# Side-chain swaps in a minibinder against a putative DNA polymerase domain protein

Tyr148 is the standout residue of this site on the target, a putative DNA polymerase domain protein: it offers both an aromatic ring to pack against and a hydroxyl for hydrogen bonding.

That said, the full chains are the place to get oriented.

Target sequence: MLFLPYDFETTGLTVHPKAPLGMQPRPIEFAGLLTDGKEILETFEFIINPEIVIEEIITKITGLTNEDLECNPPFINFVPQLKEIFKKTDATIAHNHAFDKNILDYALQREGLTLGDVNFPEINICTVEQTLPIFGRRVKLQELYELYFGKYEQKHRALDDVILLHKVCQQIGVYDIWSK

Starting minibinder, 93 residues: SSVKIRKIRKMIRALKKGDDSGLKETGKLIKKIVKDARGDKEAHRKLKAHRLFFRHSSKQLLKTKDKGEKAYLRKVLRAFLQQIIEIQKELDQ

The two are predicted to dock like this:
């Protein structure tokens, strides 16, 4: 069984689902890794031109400037790669998976596409939802990581977050629970 | 030691059958494993985190009445117990 821990960096947080599509945030960075739960088989990282000007706070968080983003292809150019990545994937994993799925879905809708058009897997694992019944509250990815590995200085890069997520999944049994 | 690992494996098998009766006794064993691992900083940290997850998952398993949630939490507990076995094996070497 092959898993895809993944993450998007974005221009902001999602707003009300009924809001116009243009008011929803846009992806600016995608990262993922393909794993059987033991080995990292492949990693993916691309920077996405959101085709809008981002606010300075987003640059402070991500380290990506408007100039950096403008030099990269828009989302539509990565759809073939995403389609191939998801075709190889049995289950997606994200910390607060609904957010990342919504970001992807909105970006696809802007192009007249659906999640089905890119082979988005049916099995979606949310590490927030997995840990919520255990803690009785939502737990941040950094808190989970620091329980096992000690202090971590958050870098706000999508690939760094995906590596943290993968290491946490190995420790909290995500791969063992879902592999069969 | 092999005694600790054998007891944890017994609890894993019991959870597979839906037998939750050994959770308190296993919690005491895990506490001892954590204490005995203080000489290995990395193993001790991981064991403390696994013990925290075991305690929380055990409490939730005993509180919930939903059969689906019980089955899920038993899978979660088995996964943590397996991780503790792997660390204990490394410490025994």
């Amino acid at each position: 069984m092959l898993f895809l821990p993944y993450d998007f960096e974005t221009t902001g947080l999602t707003v009300h689902p009924k809001a116009p599509l243009g008011m929803q945030p846009r992806p600016i960075e995608f990262a993922g890794l393909l794993t059987d739960g033991k080995e990292i088989l492949e990693t993916f990282e691309f920077i996405i031109n959101p085709e809008i000007v981002i606010e300075e706070i987003i640059t402070k968080i991500t380290g990506l400037t408007n100039e950096d983003l403008e030099c990269n292809p828009p989302f539509i150019n990565f759809v073939p790669q995403l389609k191939e990545i998801f075709k190889k994937t049995d289950a997606t994993i994200a910390h607060n998976h609904a957010f990342d799925k919504n970001i992807l879905d909105y970006a696809l809708q802007r192009e007249g596409l659906t999640l089905g058009d890119v082979n988005f897997p049916e099995i979606n694992i949310c590490t927030v939802e997995q840990t919520l019944p255990i803690f009785g509250r939502r737990v941040k990815l950094q808190e989970l990581y620091e329980l096992y590995f000690g202090k971590y200085e958050q870098k706000h890069r999508a690939l760094d977050d995906v590596i943290l997520l993968h290491k946490v999944c190995q420790q909290i049994g995500v791969y063992d629970i879902w592999s069969k | 030691s092999s005694v600790k690992i054998r007891k944890i494996r017994k609890m894993i098998r019991a959870l597979k059958k839906g037998d939750d009766s050994g959770l308190k006794e296993t919690g005491k064993l895990i506490k001892k494993i954590v204490k005995d691992a203080r000489g290995d900083k990395e193993a001790h940290r991981k064991l403390k985190a696994h013990r925290l997850f075991f305690r929380h998952s055990s409490k939730q398993l005993l509180k919930t009445k939903d059969k689906g949630e019980k089955a899920y939490l038993r899978k979660v507990l088995r996964a943590f117990l397996q991780q503790i076995i792997e660390i204990q094996k490394e410490l025994d070497q």

All structures and binding effects here are computed, and only experiments could confirm them.

The binder's helix 3 lies across the target's Leu147, Tyr148, Ile134 and Phe135, while helix 4 reaches the target's Gln130, Ile172 and Asp176. Each round makes one swap in the baseline, meaning the best design so far.

## 1. R45N

R45N, in helix 3, is predicted to impair binding and is dropped. The binder's Arg45 rests against target Tyr148, Phe149 and Gly150, where a helix ends in a loop. With asparagine there is no reliable model of the complex, so one can only infer that it is too short to cover that surface.

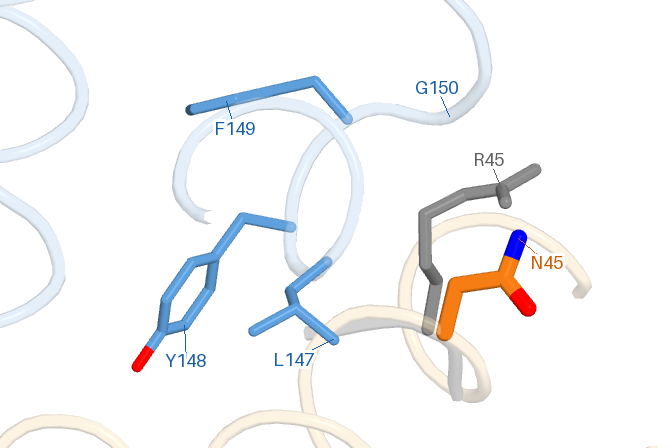
R45N beside target Leu147, Tyr148, Phe149 and Gly150, with the old side chain in gray, the new one in orange and target residues in blue. Throughout, dashed lines are the polar contacts of just the one model drawn; the discussion ignores those that don't recur across predictions.

## 2. H56L

H56L outperforms the baseline in silico by a wide margin and is carried forward. On helix 3, His56 touches target Ile134 and Phe135 and hydrogen-bonds to the Ile134 backbone. Leucine gives up that bond but keeps both neighbors, which suggests that this greasy patch prefers a nonpolar partner. Elsewhere, binder Lys75 gains contact with target Ile177, and binder Gln60 leaves target Pro133.

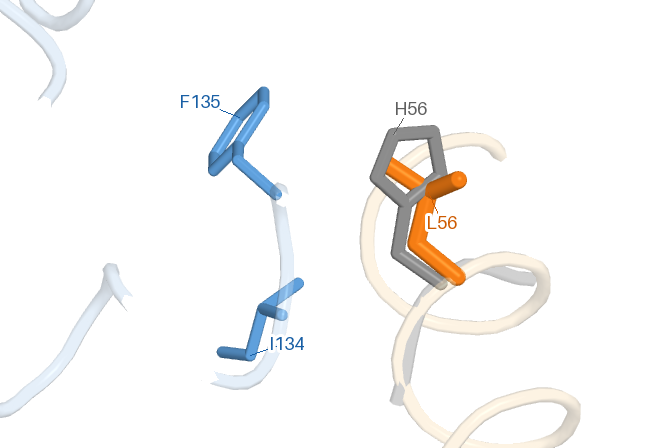
H56L next to target Ile134 and Phe135.

## 3. A49I

A49I underperforms badly in silico, so alanine stays. Ala49, on helix 3, sets its methyl group against target Leu147 and Tyr148. The isoleucine variant cannot be placed on the target with confidence; a plausible reading is that the gap has no room for a larger side chain.

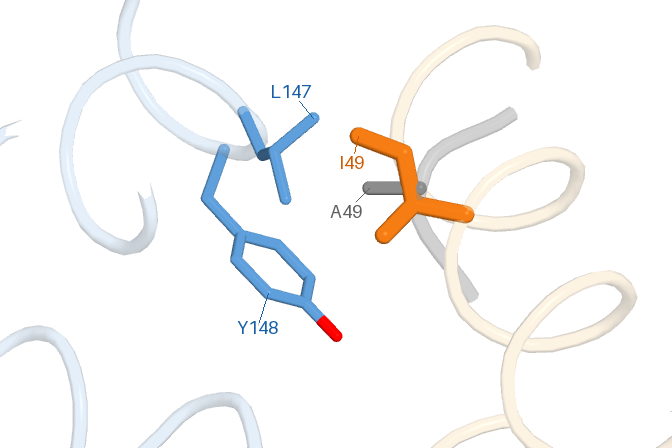
A49I facing target Leu147 and Tyr148.

## 4. A79H

A79H is predicted to improve binding and joins the baseline. Ala79, on helix 4, touches only target Ile177. Histidine instead lies against target Gln171, Ile172 and Gly173, and hydrogen-bonds to Asp176 and to the backbones of Gln171 and Gly173.

A ring that can both donate and accept hydrogen bonds seems well suited to the exposed polar groups at this helix end. That apparently outweighs two losses: binder Phe53 parts from target Leu147, and binder Gln83 loses its bond to the target's Gln170 backbone.

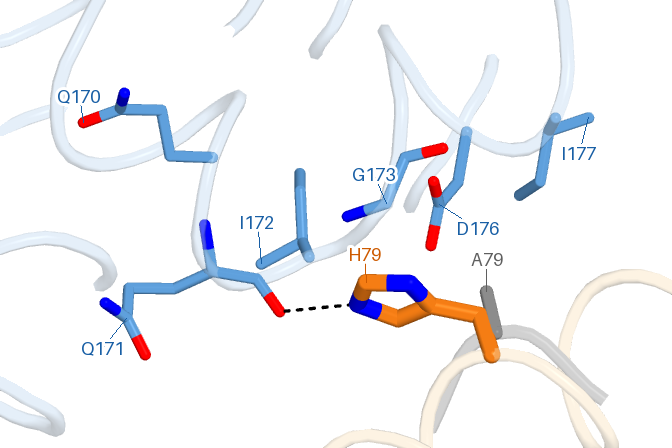
A79H among target Gln170, Gln171, Ile172, Gly173, Asp176 and Ile177.

## 5. R45V

R45V is predicted to impair binding severely and is not kept. In the current baseline, binder Arg45 spans target Leu147 through Gly150. Valine yields no trustworthy bound structure. It is short like asparagine but nonpolar, so insufficient reach is the likeliest shared problem.

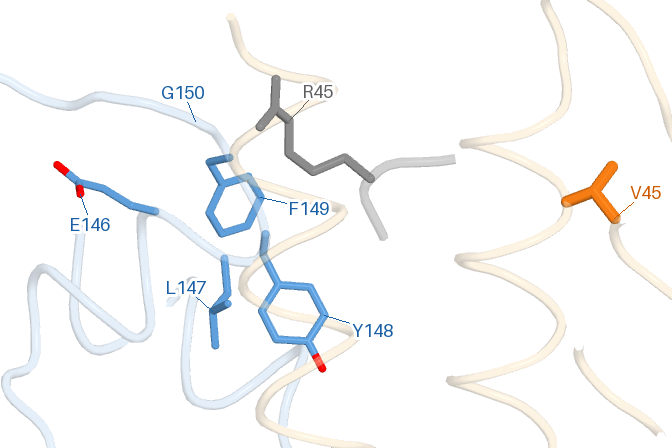
R45V, laid onto the earlier design's pose, near target Glu146 through Gly150.

## 6. H50E

With H50E, the design underperforms heavily in silico, and histidine remains. His50 on helix 3 hydrogen-bonds to target Tyr148 and packs against both it and Gln171. Glutamate preserves the Tyr148 interactions but loses Gln171. Binder Arg45 also slips off target Leu147, and binder Lys46 off Tyr148.

The hydrogen bond alone is evidently not enough. Partly burying a negative charge may add to the cost of the lost packing, since a carboxylate gives up its water reluctantly.

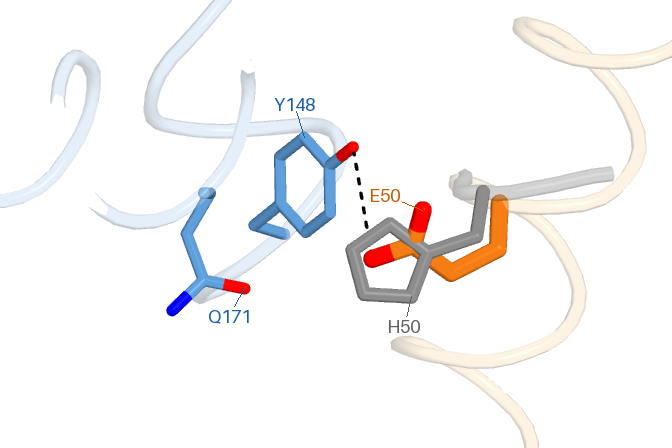
H50E with target Tyr148 and Gln171.

## 7. A49Y

A49Y is predicted to impair binding sharply, leaving the baseline as it is. Tyrosine retains alanine's contacts with target Leu147 and Tyr148 and adds Gln171. Binder Phe53 and Gln60 also regain target Leu147 and Pro133, respectively.

However, binder Arg45 loses its packing against target Leu147, Tyr148 and Phe149, while picking up a hydrogen bond to the Tyr148 backbone. Taken with A49I, this suggests that bulk at position 49 disrupts the close fit around it.

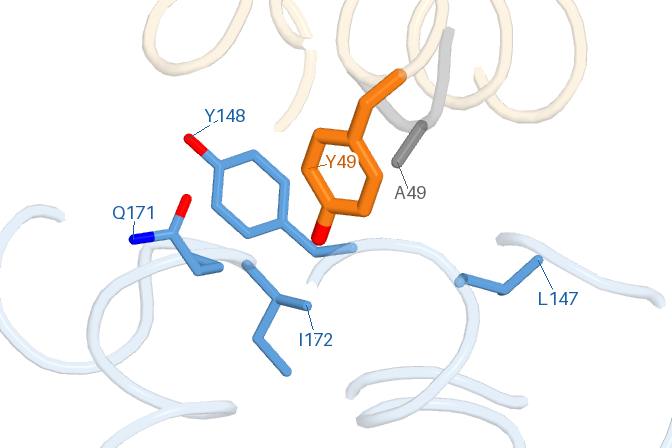
A49Y near target Leu147, Tyr148, Gln171 and Ile172.

## 8. L56F

L56F leaves predicted binding about the same, so leucine is retained. Where Leu56 covers target Ile134 and Phe135, phenylalanine covers Pro133 and Ile134. Binder Leu52 shifts from target Leu147 to Ile134 and Phe135, binder Lys46 gains target Phe149, and binder Tyr72 loses its hydrogen bonds to target Gln130. The gains and losses may cancel, with either hydrophobic side chain suiting this patch.

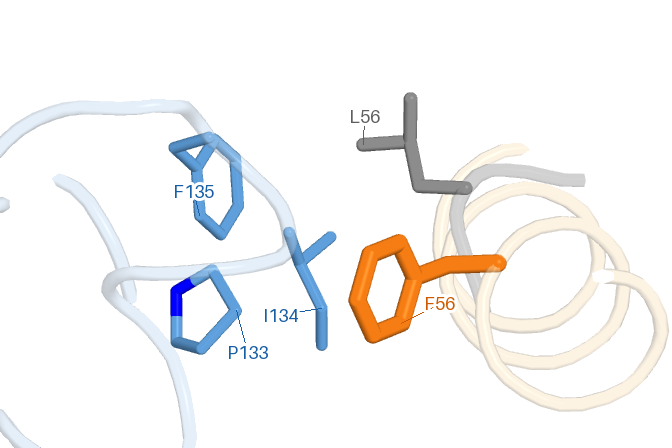
L56F against target Pro133, Ile134 and Phe135.

## 9. K75L

K75L roughly ties with the baseline in silico and is not adopted. At this helix 4 position, lysine and leucine both touch target Ile177. Trading the charge for a branched hydrocarbon brings no apparent advantage there.

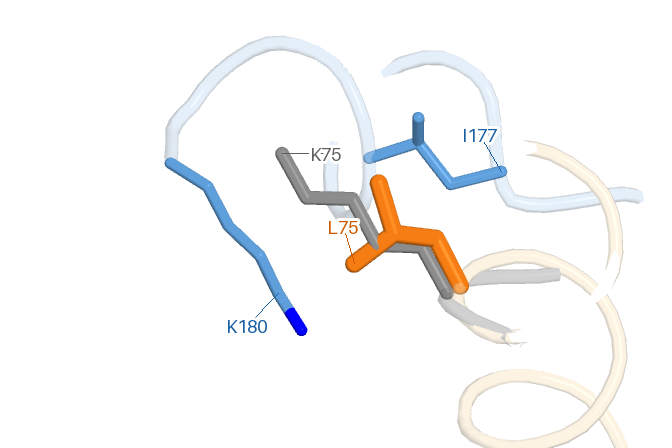
K75L near target Ile177 and Lys180.

## 10. F80M

F80M is predicted to improve binding greatly, and this variant becomes the baseline. Both side chains extend from helix 4 to target Ile172, and the one added contact is between binder Val76 and target Ile134. The contacts do not explain so large an effect. Possibly flexible methionine lets the helix settle more snugly than a rigid ring allows.

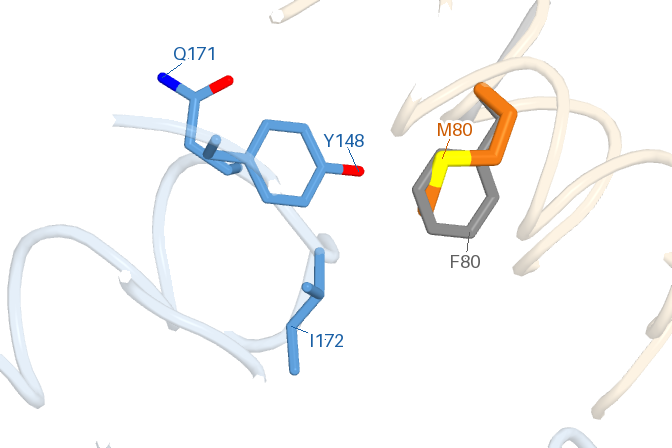
F80M beside target Tyr148, Gln171 and Ile172.

## 11. R45K

Predicted binding is essentially unchanged by R45K, and arginine stays. Lysine keeps target Tyr148, Phe149 and Gly150, losing only Leu147. This fits the idea that position 45 needs length, though lysine alone cannot separate length from positive charge.

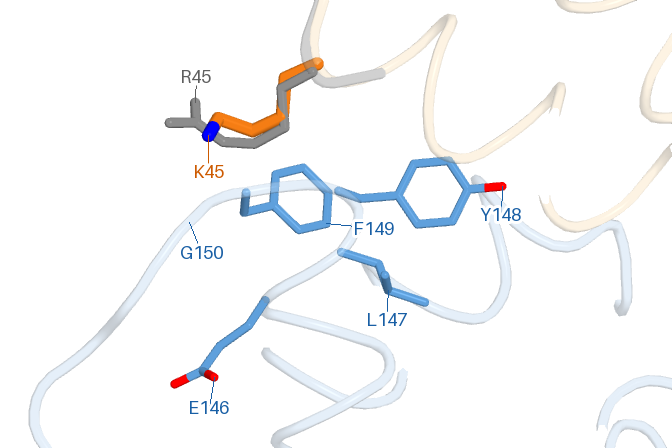
R45K alongside target Glu146 through Gly150.

## 12. R45M

R45M also performs on a par with the baseline in silico and is not carried forward. Methionine touches the same target residues as lysine does, again without arginine's Leu147 contact. Because it is neutral, the charge appears dispensable. What arginine, lysine and methionine share, and asparagine and valine lack, is a long, flexible chain that can lie along the surface.

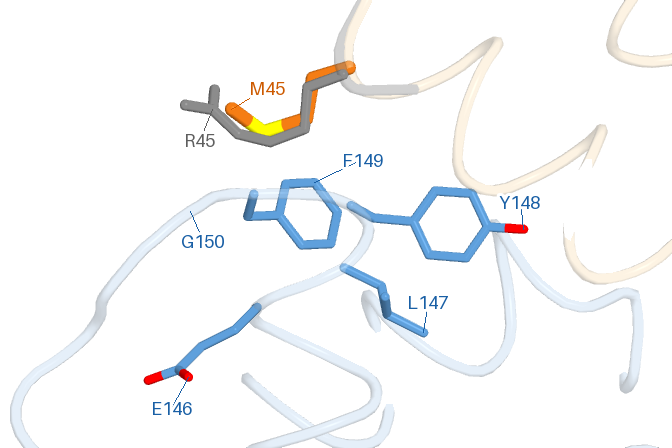
R45M by the target stretch from Glu146 to Gly150.

## 13. L52V

L52V makes little difference to predicted binding, so the baseline keeps leucine. The smaller valine still reaches target Leu147 from helix 3. Binder Phe53 gains target Leu144 and Leu147 while binder Arg45 loses Leu147, so neighboring side chains may be adjusting to the lost volume.

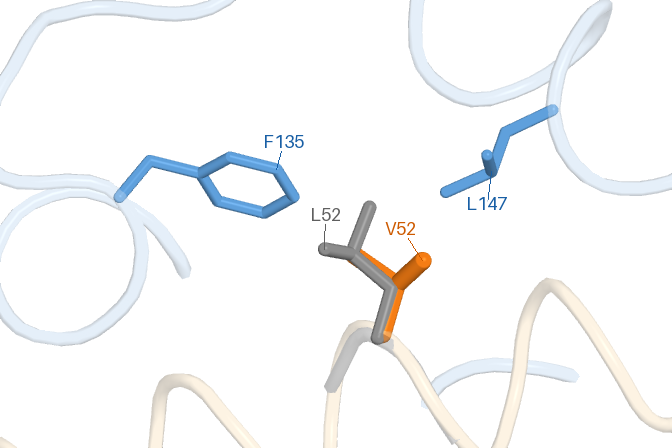
L52V with target Phe135 and Leu147.

## 14. K46R

K46R is neutral in silico and is set aside. Lys46 on helix 3 only grazes target Tyr148, Phe149 and Gln171, and arginine just brushes Tyr148 and Gln171. A conservative swap at such a loosely engaged position would be expected to matter little.

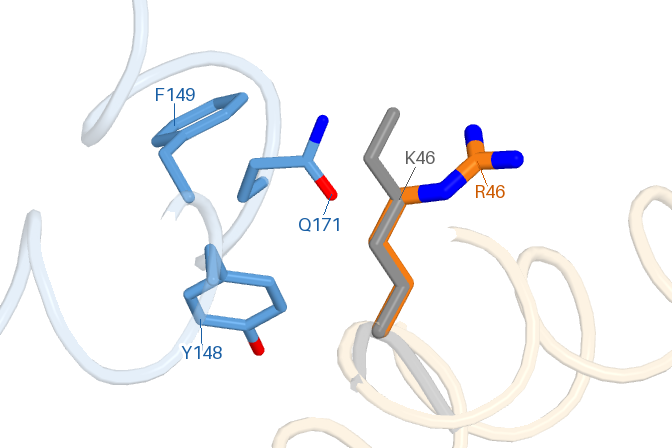
K46R near target Tyr148, Phe149 and Gln171.

## 15. K75N

With K75N, predicted binding holds steady, and lysine remains. Asparagine touches target Ile177 just as lysine does. Charged, nonpolar and small polar residues all fare alike here, which suggests that this contact asks little of the side chain.

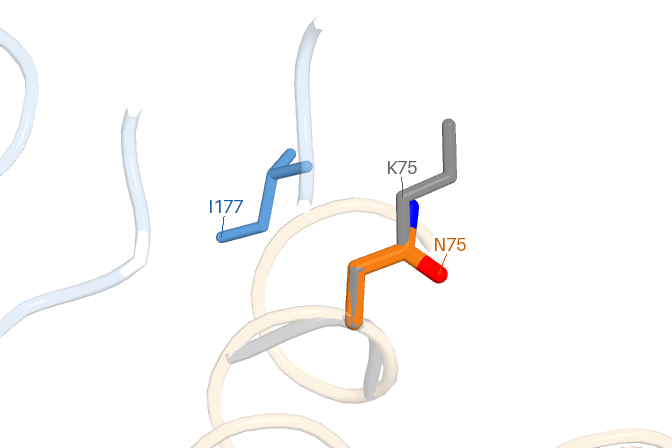
K75N next to target Ile177.

## The best design and what the target wants

The best design in the series carries H56L, A79H and F80M. It far outperforms the start in silico, and its interface is predicted with confidence.

Final sequence: SSVKIRKIRKMIRALKKGDDSGLKETGKLIKKIVKDARGDKEAHRKLKAHRLFFRLSSKQLLKTKDKGEKAYLRKVLRHMLQQIIEIQKELDQ

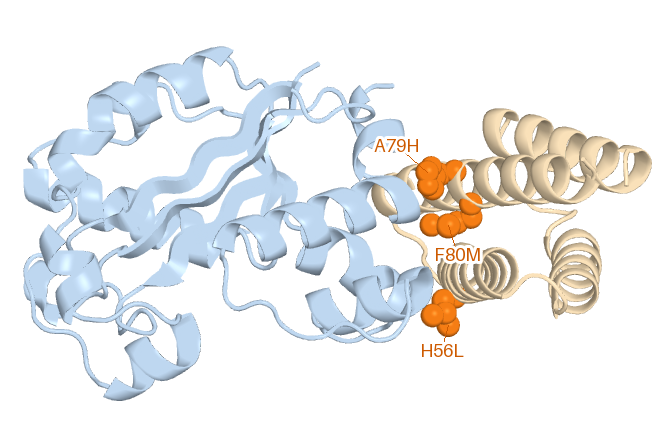
The final complex, with the target in pale blue, the binder in pale orange and the side chains changed by H56L, A79H and F80M as orange spheres.

On helix 3, the predictions favor a close fit around target Leu147 and Tyr148: a long side chain at 45 (arginine, lysine or methionine), a small alanine at 49 and a hydrogen-bonding histidine at 50. Position 56 does best with a hydrophobic residue, leucine or phenylalanine, on the patch around target Ile134. Binder Phe53 bridges that patch and target Tyr148 and Ile172 in the model, although no swap tests it.

On helix 4, they favor histidine at 79, bonding to the target's backbone and Asp176, and methionine over phenylalanine at 80, against target Ile172. Binder Tyr72 and Val76 add contacts but are likewise untested. Positions 46, 52 and 75 tolerate the swaps tried.

The choices to avoid, by these predictions, are short side chains at 45, bulk at 49, glutamate at 50 and a polar histidine at 56.